# Fitting a minibinder to V-type proton ATPase subunit G

The helices of this target mix nonpolar side chains with charged and polar ones. A binder has to cover the greasy surface without crowding it or stranding a charge away from water. The target is subunit G of the V-type proton ATPase from rosids, and the binder is a 71-residue miniprotein with two helices.

Target sequence: MDSFKGQGGIQMLLTAEQEAQHIVSSARNLKMARLKQAKEEAEKDVALFRSQMEAEYQNKISESSGSSDNTVKRLEEETDKRIKALTKSTSMVSKEIIEMLMKHVTSVKI

Starting binder: SPIKKLEKFMADKKEEFKEIVKKIFKKLKELGADPDEVEDMLDEVNEMIDEKFYKLYQENIKKLEELKKKS

This is the structural model for those sequences.
């Protein structure tokens, strides 16, 4: 009796299981790369917005020469300061969001 | 207004995060993940995004409104 044939069937199953594990691992790695890309895109968008706000601020200064309302000026300065600081805050929020995403992505059965 | 400018910045950023998350979970469904399970995960992540952005918004708006009030 050819017991080698029986082991050949088991080996084919183990090979198929290994290939399935590889496919799932590759899909998980792609999902992780996409999450990293999402964080990088968010940081880039914040930087672009800050650059646009800086340009608008310079235009506003040129147009509104002689503004005497210190209250409006202080509010504008504090708002711009906080928008610039939000780059760091949204980056930290991005890390928390990505951590939760990775938890879900790695637990998903495909 | 300056406060509205910050509100727009945060709303736009929040929506960008939600759109990227939605695309990632859509790909999980395309890869064969259970659609109901993926939708539950998407809802949970969206709730976290809403909570985190709301906290950032409230902190910044509180400070700006205090400054506006003191003037």
């Amino acid at each position: 009796m050819d017991s080698f044939k029986g082991q050949g069937g088991i080996q084919m199953l183990l090979t198929a299981e290994q290939e399935a594990q590889h496919i799932v691992s590759s899909a998980r790695n792609l999902k992780m790369a996409r999450l990293k890309q999402a964080k990088e895109e968010a940081e880039k968008d914040v930087a672009l917005f800050r650059s646009q706000m800086e340009a608008e601020y310079q235009n506003k200064i040129s147009e509104s020469s002689g503004s005497s309302d210190n209250t409006v000026k202080r509010l504008e300065e504090e708002t711009d300061k906080r928008i610039k600081a939000l780059t760091k805050s949204t980056s930290m929020v991005s890390k928390e969001i990505i951590e939760m995403l990775m938890k879900h992505v790695t637990s998903v059965k495909i | 207004s300056p406060i509205k400018k910050l509100e727009k910045f945060m709303a736009d950023k929040k929506e960008e995060f939600k759109e990227i998350v939605k695309k990632i979970f859509k790909k999980l469904k395309e890869l064969g993940a259970d659609p109901d399970e993926v939708e539950d995960m998407l809802d949970e992540v969206n709730e976290m995004i809403d909570e985190k952005f709301y906290k950032l918004y409230q902190e910044n708006i509180k400070k700006l409104e205090e400054l506006k009030k003191k003037s």

All structures here are computed, and every effect on binding is a prediction rather than a measurement. Each step alters the best design so far and is compared with it.

## The middle of the binder helices

Q: Can the E44R variant out-bind the starting design in the model?

A: No, it is predicted to fall short, and E44 stays. The glutamate lies against target M100 and hydrogen-bonds to H104. A long, positive arginine may suit that spot poorly, but the variant cannot be placed reliably on the target, so the cause is uncertain.

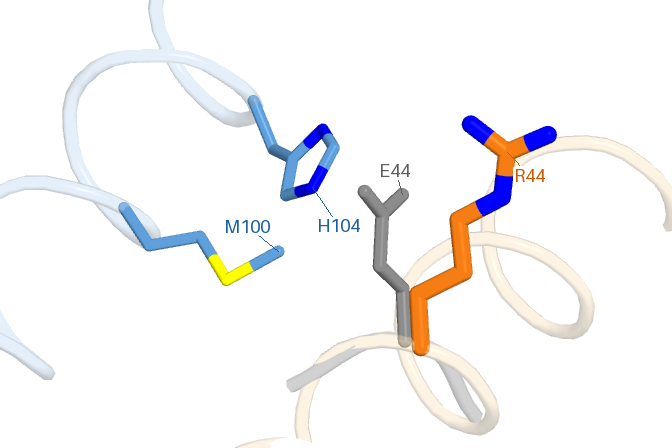
E44R is overlaid on the earlier pose near target M100 and H104, with the old side chain gray, the new one orange and target residues blue. In every panel, a dashed line is a polar contact in that particular model; some don't hold up in repeat predictions, and the text doesn't count them.

Q: What is the expected binding outcome of I20F?

A: Binding likely improves, and the replacement is kept. The isoleucine has no consistent target contact, whereas phenylalanine reaches target D45, V46 and L101. Binder K13 also meets target T90. The larger ring probably fills nonpolar space between two target segments that isoleucine leaves open.

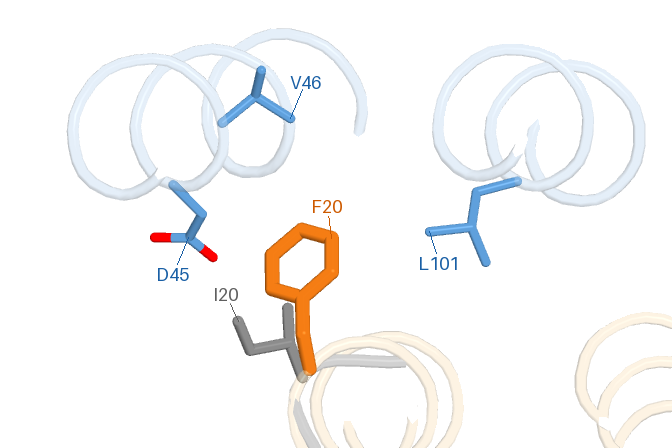
I20F is shown with target D45, V46 and L101, the old binder overlaid on the new pose.

## Toward the ends of the helices

Q: Is L64M likely to make the binder stickier toward the target?

A: No, likely less sticky, so L64 stays. Leucine rests against target E78, T79 and R82, while methionine only grazes the first two. Binder P2 and L6 also lose contacts, and binder K63 approaches the similarly positive target R82. The flexible methionine may seat this end less firmly.

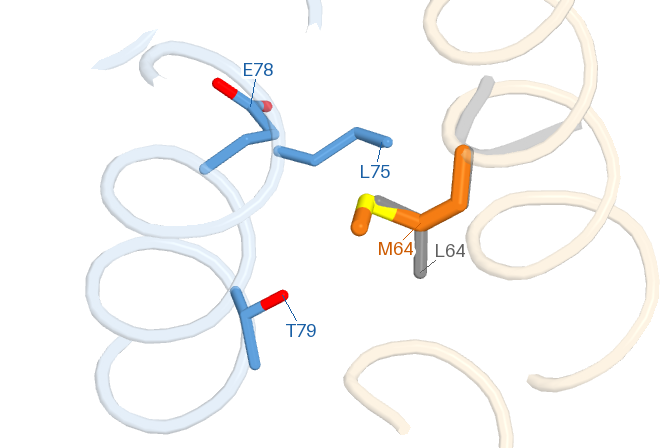
L64M is shown with target L75, E78 and T79, the old binder overlaid on the new pose.

Q: Are L31A and L56V together predicted to be deleterious to binding?

A: No, they bring a large predicted advantage, and both are carried forward. L31 only skims target R34 and I110, while alanine settles against L35. At binder position 56, valine keeps target S89 and trades L86 for V93.

Elsewhere, binder F9, F17 and I24 gain target Y57, I98 and V46, respectively, while binder P2 loses its hold. Smaller side chains may let the helices seat differently, but neither replacement can be credited alone.

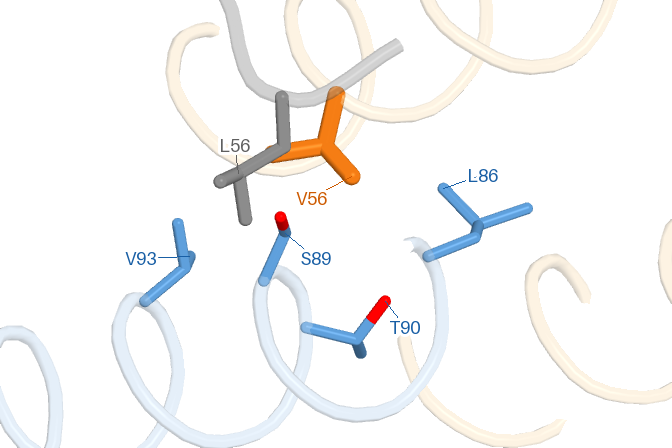
L56V is shown with target L86, S89, T90 and V93.

Q: Can the L67M variant be expected to out-bind the best design so far?

A: No, it ties in the prediction, and L67 stays. Leucine touches target E78 and R82; methionine keeps only R82, while binder P2 gains target T79 and binder K52 gains I97. This peripheral position seems to accept either nonpolar chain.

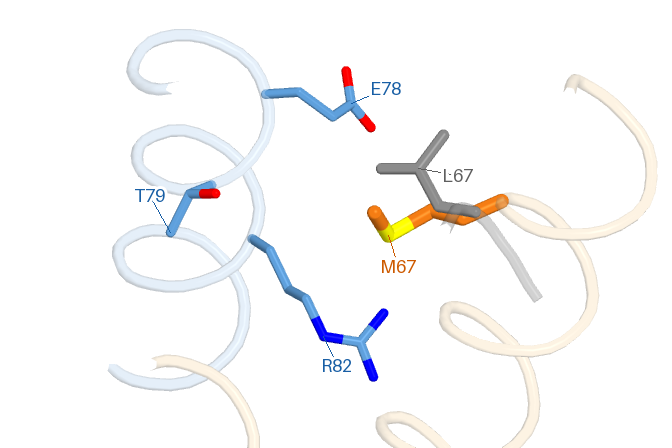
L67M is shown with target E78, T79 and R82.

## Around the turn and the target's C-terminal end

Q: How is L28D expected to affect binding?

A: Binding is likely much impaired, so L28 is retained. Leucine nestles among target A38, K39, A42 and V105, and the aspartate variant has no dependable modeled placement. Removing a greasy side chain and forcing a charge into mostly nonpolar surroundings is probably costly, even with a lysine nearby.

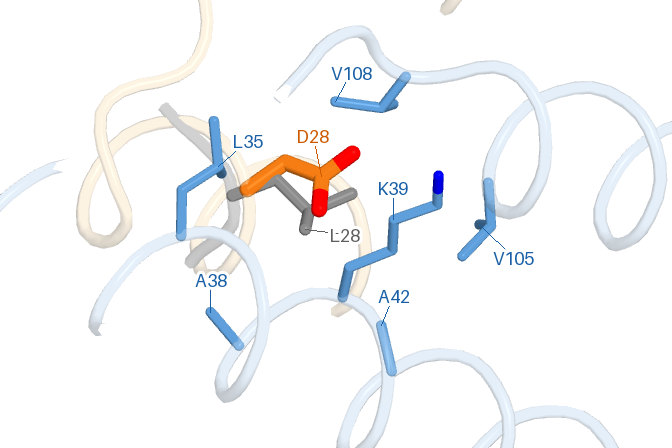
L28D is overlaid on the earlier pose among target L35, A38, K39, A42, V105 and V108.

Q: Is E37L likely to make the binder stickier?

A: No, binding is likely unchanged, and E37 stays. Glutamate only brushes target S107, V108 and K109, and leucine finds no lasting partner. Binder M41 loses target S107. Extra hydrophobicity presumably offers little when it covers no target surface.

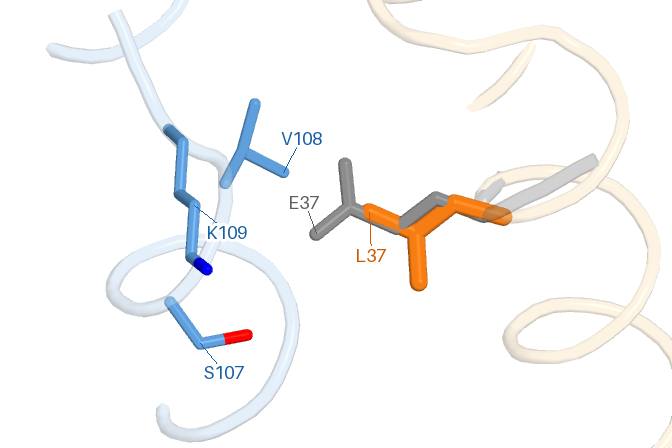
E37L is shown with target S107, V108 and K109.

Q: Is E44H deleterious to predicted binding?

A: No, it is neutral in the model and is not adopted. Histidine preserves the hydrogen bond to target H104 and also leans on that residue and M100. Binder K27 gains a salt bridge to target D45. These additions yield no clear benefit, but they suggest position 44 need not be negative.

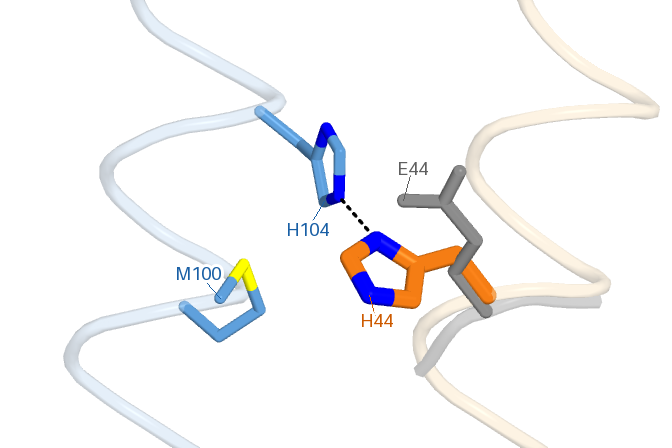
E44H is shown with target M100 and H104.

## The center of the first helix

Q: Can the F17V variant out-bind the best design so far in the model?

A: No, it is predicted to fall far short, and F17 stays. The ring spans target F49, M53, S94, I97 and I98, while valine reaches only I97. Binder F9 loses target Y57 and K60, and binder K13 loses M53. Despite new contacts elsewhere, valine seems too short to bridge the two target segments.

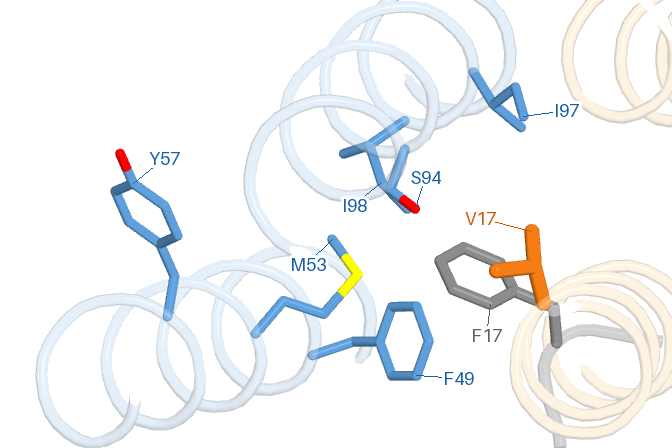
F17V is shown with target F49, M53, Y57, S94, I97 and I98.

Q: What binding outcome is expected from F17P with K63A?

A: Binding is likely greatly impaired, and neither is kept. Proline, like valine, retains only target I97, and the same F9 and K13 contacts disappear from the binder. Proline also tends to disrupt helices.

K63A removes a positive charge near target R82, and binder K5 gains a salt bridge to target D80, yet the pair still fares badly. The resemblance to F17V points to position 17, though the two replacements are not separated.

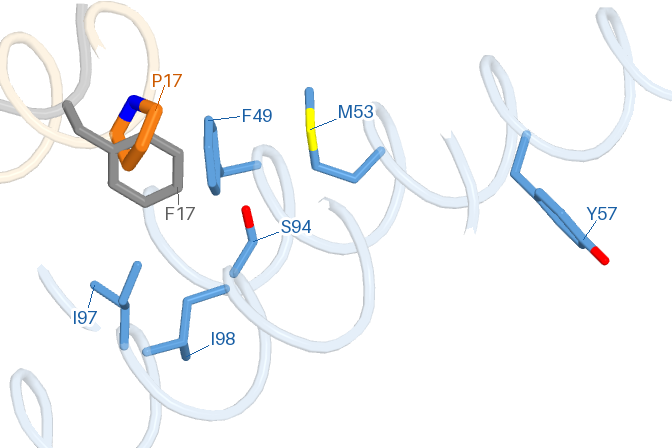
F17P is shown with target F49, M53, Y57, S94, I97 and I98.

## The rim of the interface

Q: Is E37S likely to make the binder stickier toward the target?

A: No, likely about the same, so E37 remains. Serine gives up glutamate's faint contact with target S107 through K109. Binder D34 gains a backbone hydrogen bond to target K109, while binder M41 loses S107. As with leucine, the side chain here appears to matter little.

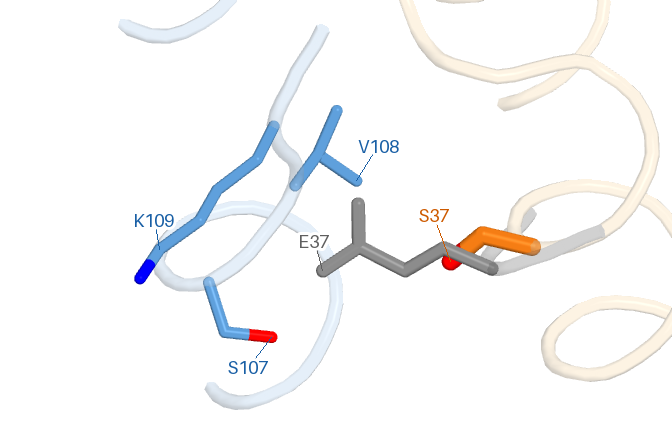
E37S is shown with target S107, V108 and K109.

Q: Are P2S and L64M together expected to harm binding?

A: No, the pair is predicted to be neutral and is set aside. Proline and serine both merely graze target I83, and methionine loses leucine's contact with target R82. L64M may cost less than before because L64 now touches less of the target, although compensation by P2S is possible.

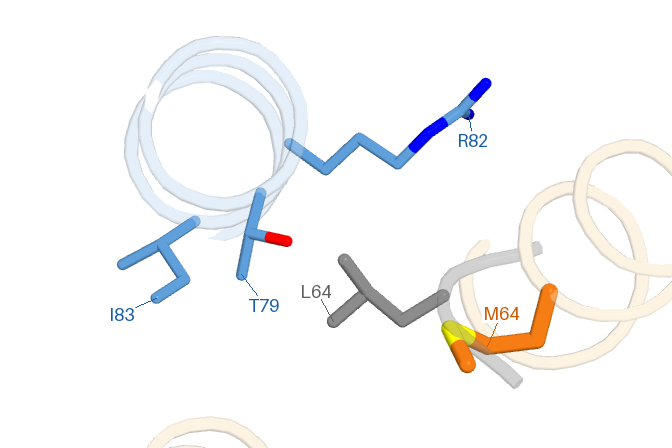
L64M is shown with target T79, R82 and I83.

Q: Can the variant with E16Q and I24V be expected to out-bind the best design so far?

A: No, the prediction is a tie, and neither is kept. Glutamine keeps target F49, adds M53 and removes a negative charge near target E56, but loses the hydrogen bond to Q52. Valine only skims target A42 and V46, which isoleucine covers. The effects may offset each other, or all be small.

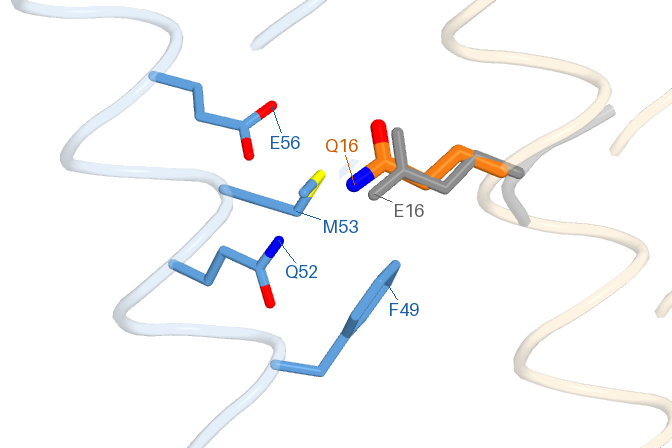
E16Q is shown with target F49, Q52, M53 and E56.

## The loop and its neighbors

Q: What is the expected effect of G32W on binding?

A: Binding is likely much weaker, so G32 stays. This loop glycine lightly touches target L35. Tryptophan reaches target K31 and R34, but binder L28, A31 and M41 lose target A42, L35 and S107, respectively. The bulky ring may displace the turn, or the loop may need backbone angles that glycine adopts most easily.

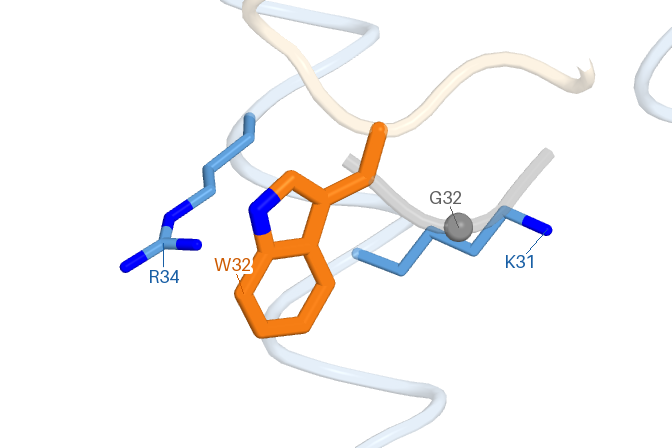
G32W is shown with target K31 and R34.

Q: Are A31H and E37M together likely to make the binder stickier?

A: No, binding is likely unchanged, and both are dropped. Histidine meets target A38 in place of alanine's L35, and methionine rests on target V108, which glutamate only brushes. Binder A33 picks up target L35 and V108, while binder L28 and M41 each lose ground. The region appears to exchange contacts without net gain.

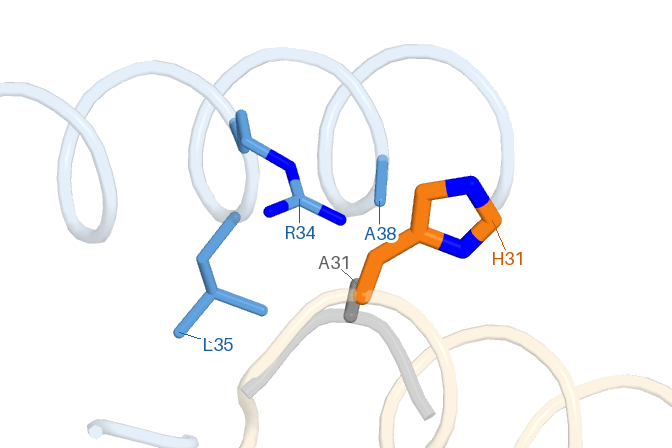
A31H is shown with target R34, L35 and A38.

## Along both binder helices

Q: Is I61Y predicted to be deleterious to binding?

A: No, it is neutral in the model, and I61 stays. Neither isoleucine nor tyrosine holds a contact with the target, so the ring probably has nothing to contribute.

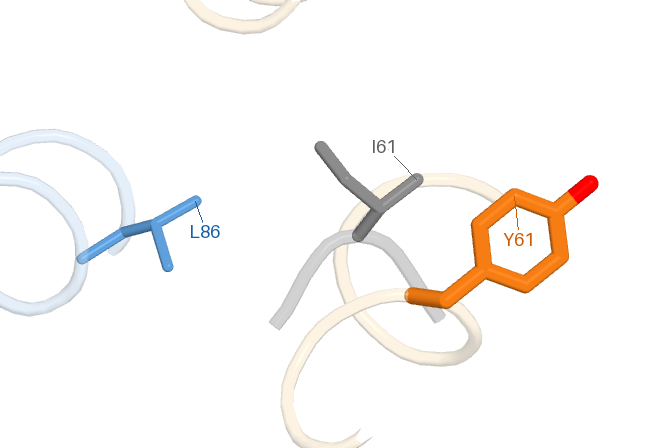
I61Y is shown with target L86.

Q: Can the variant with F17L and N60E out-bind the best design so far in the model?

A: No, they are predicted to tie, and the pair is not adopted. Leucine keeps target F49, S94 and I98, though it loses M53 and I97. Asparagine and glutamate both lie against target L86. Unlike valine or proline, leucine still spans both target segments, which may explain the tolerance, although N60E could contribute.

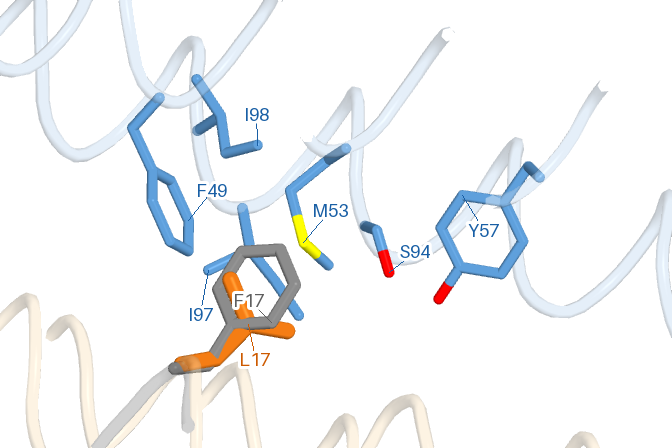
F17L is shown with target F49, M53, Y57, S94, I97 and I98.

Q: How is binding expected to respond to E44A with V45I?

A: It is likely comparable, and neither is carried forward. Alanine loses the hydrogen bond to target H104, while isoleucine presses on target M100 and H104, which valine only skims. Binder F25 loses H104. The hydrogen bond seems dispensable, at least alongside this added nonpolar contact.

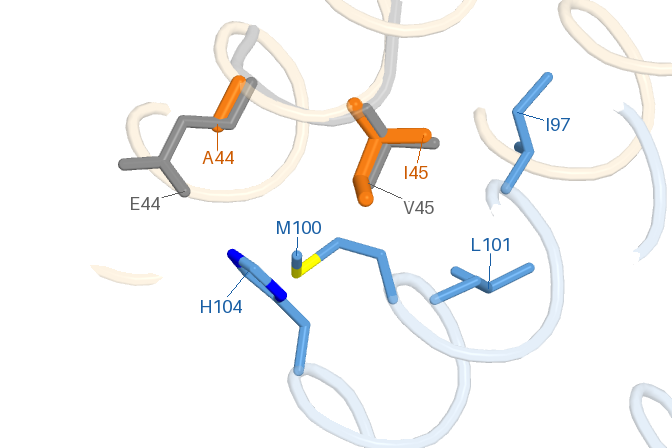
V45I and E44A are shown with target I97, M100, L101 and H104.

Q: Is F20I likely to make the binder stickier toward the target?

A: No, likely far less sticky, so F20 stays. Phenylalanine touches target D45, V46, F49 and L101, whereas isoleucine keeps only F49. Binder I24 also loses target V46. This reversal supports the inference that the ring's reach holds the central interface together.

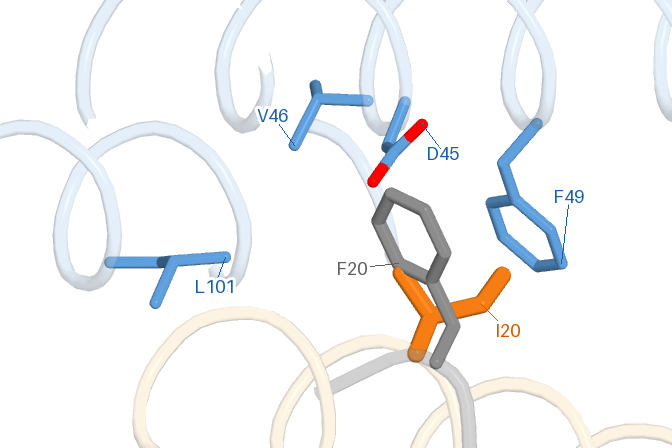
F20I is shown with target D45, V46, F49 and L101.

## What the target wants from a binder

The best design overall carries I20F, L31A and L56V, and is predicted to bind far better than the start, with a confidently modeled interface.

Final binder: SPIKKLEKFMADKKEEFKEFVKKIFKKLKEAGADPDEVEDMLDEVNEMIDEKFYKVYQENIKKLEELKKKS

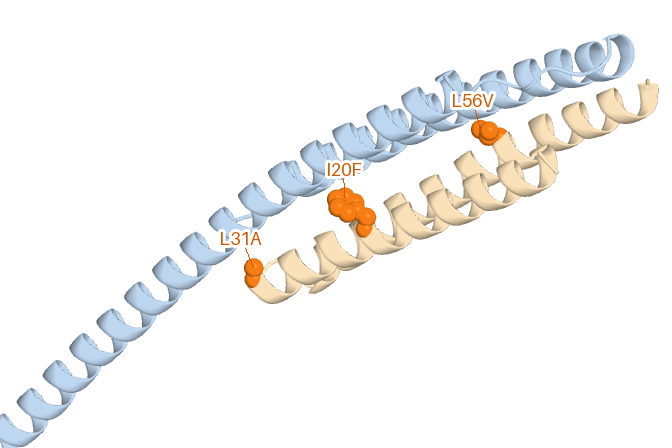
The final complex is shown with the target pale blue, the binder pale orange and the side chains that differ from the start as orange spheres.

The predictions favor a nonpolar stripe on the binder's first helix that bridges two target segments. Position 20 prefers phenylalanine, reaching target V46 and L101. Position 17 needs enough hydrophobic reach to span target F49 and I98: phenylalanine, or possibly leucine. Position 28 suits leucine between target A42 and V105. Small side chains at 31 and 56 are favored as a pair, and glycine suits loop position 32.

On the second helix, binder M41, M48, I49 and F53 cover the target from T90 to V108, though these positions are untested. Binder positions 37, 61 and 67 tolerate the replacements tried but gain nothing.

The predictions argue against valine or proline at 17, isoleucine at 20, aspartate at 28 and tryptophan at 32, and, on evidence from earlier designs, against arginine at 44 and methionine alone at 64.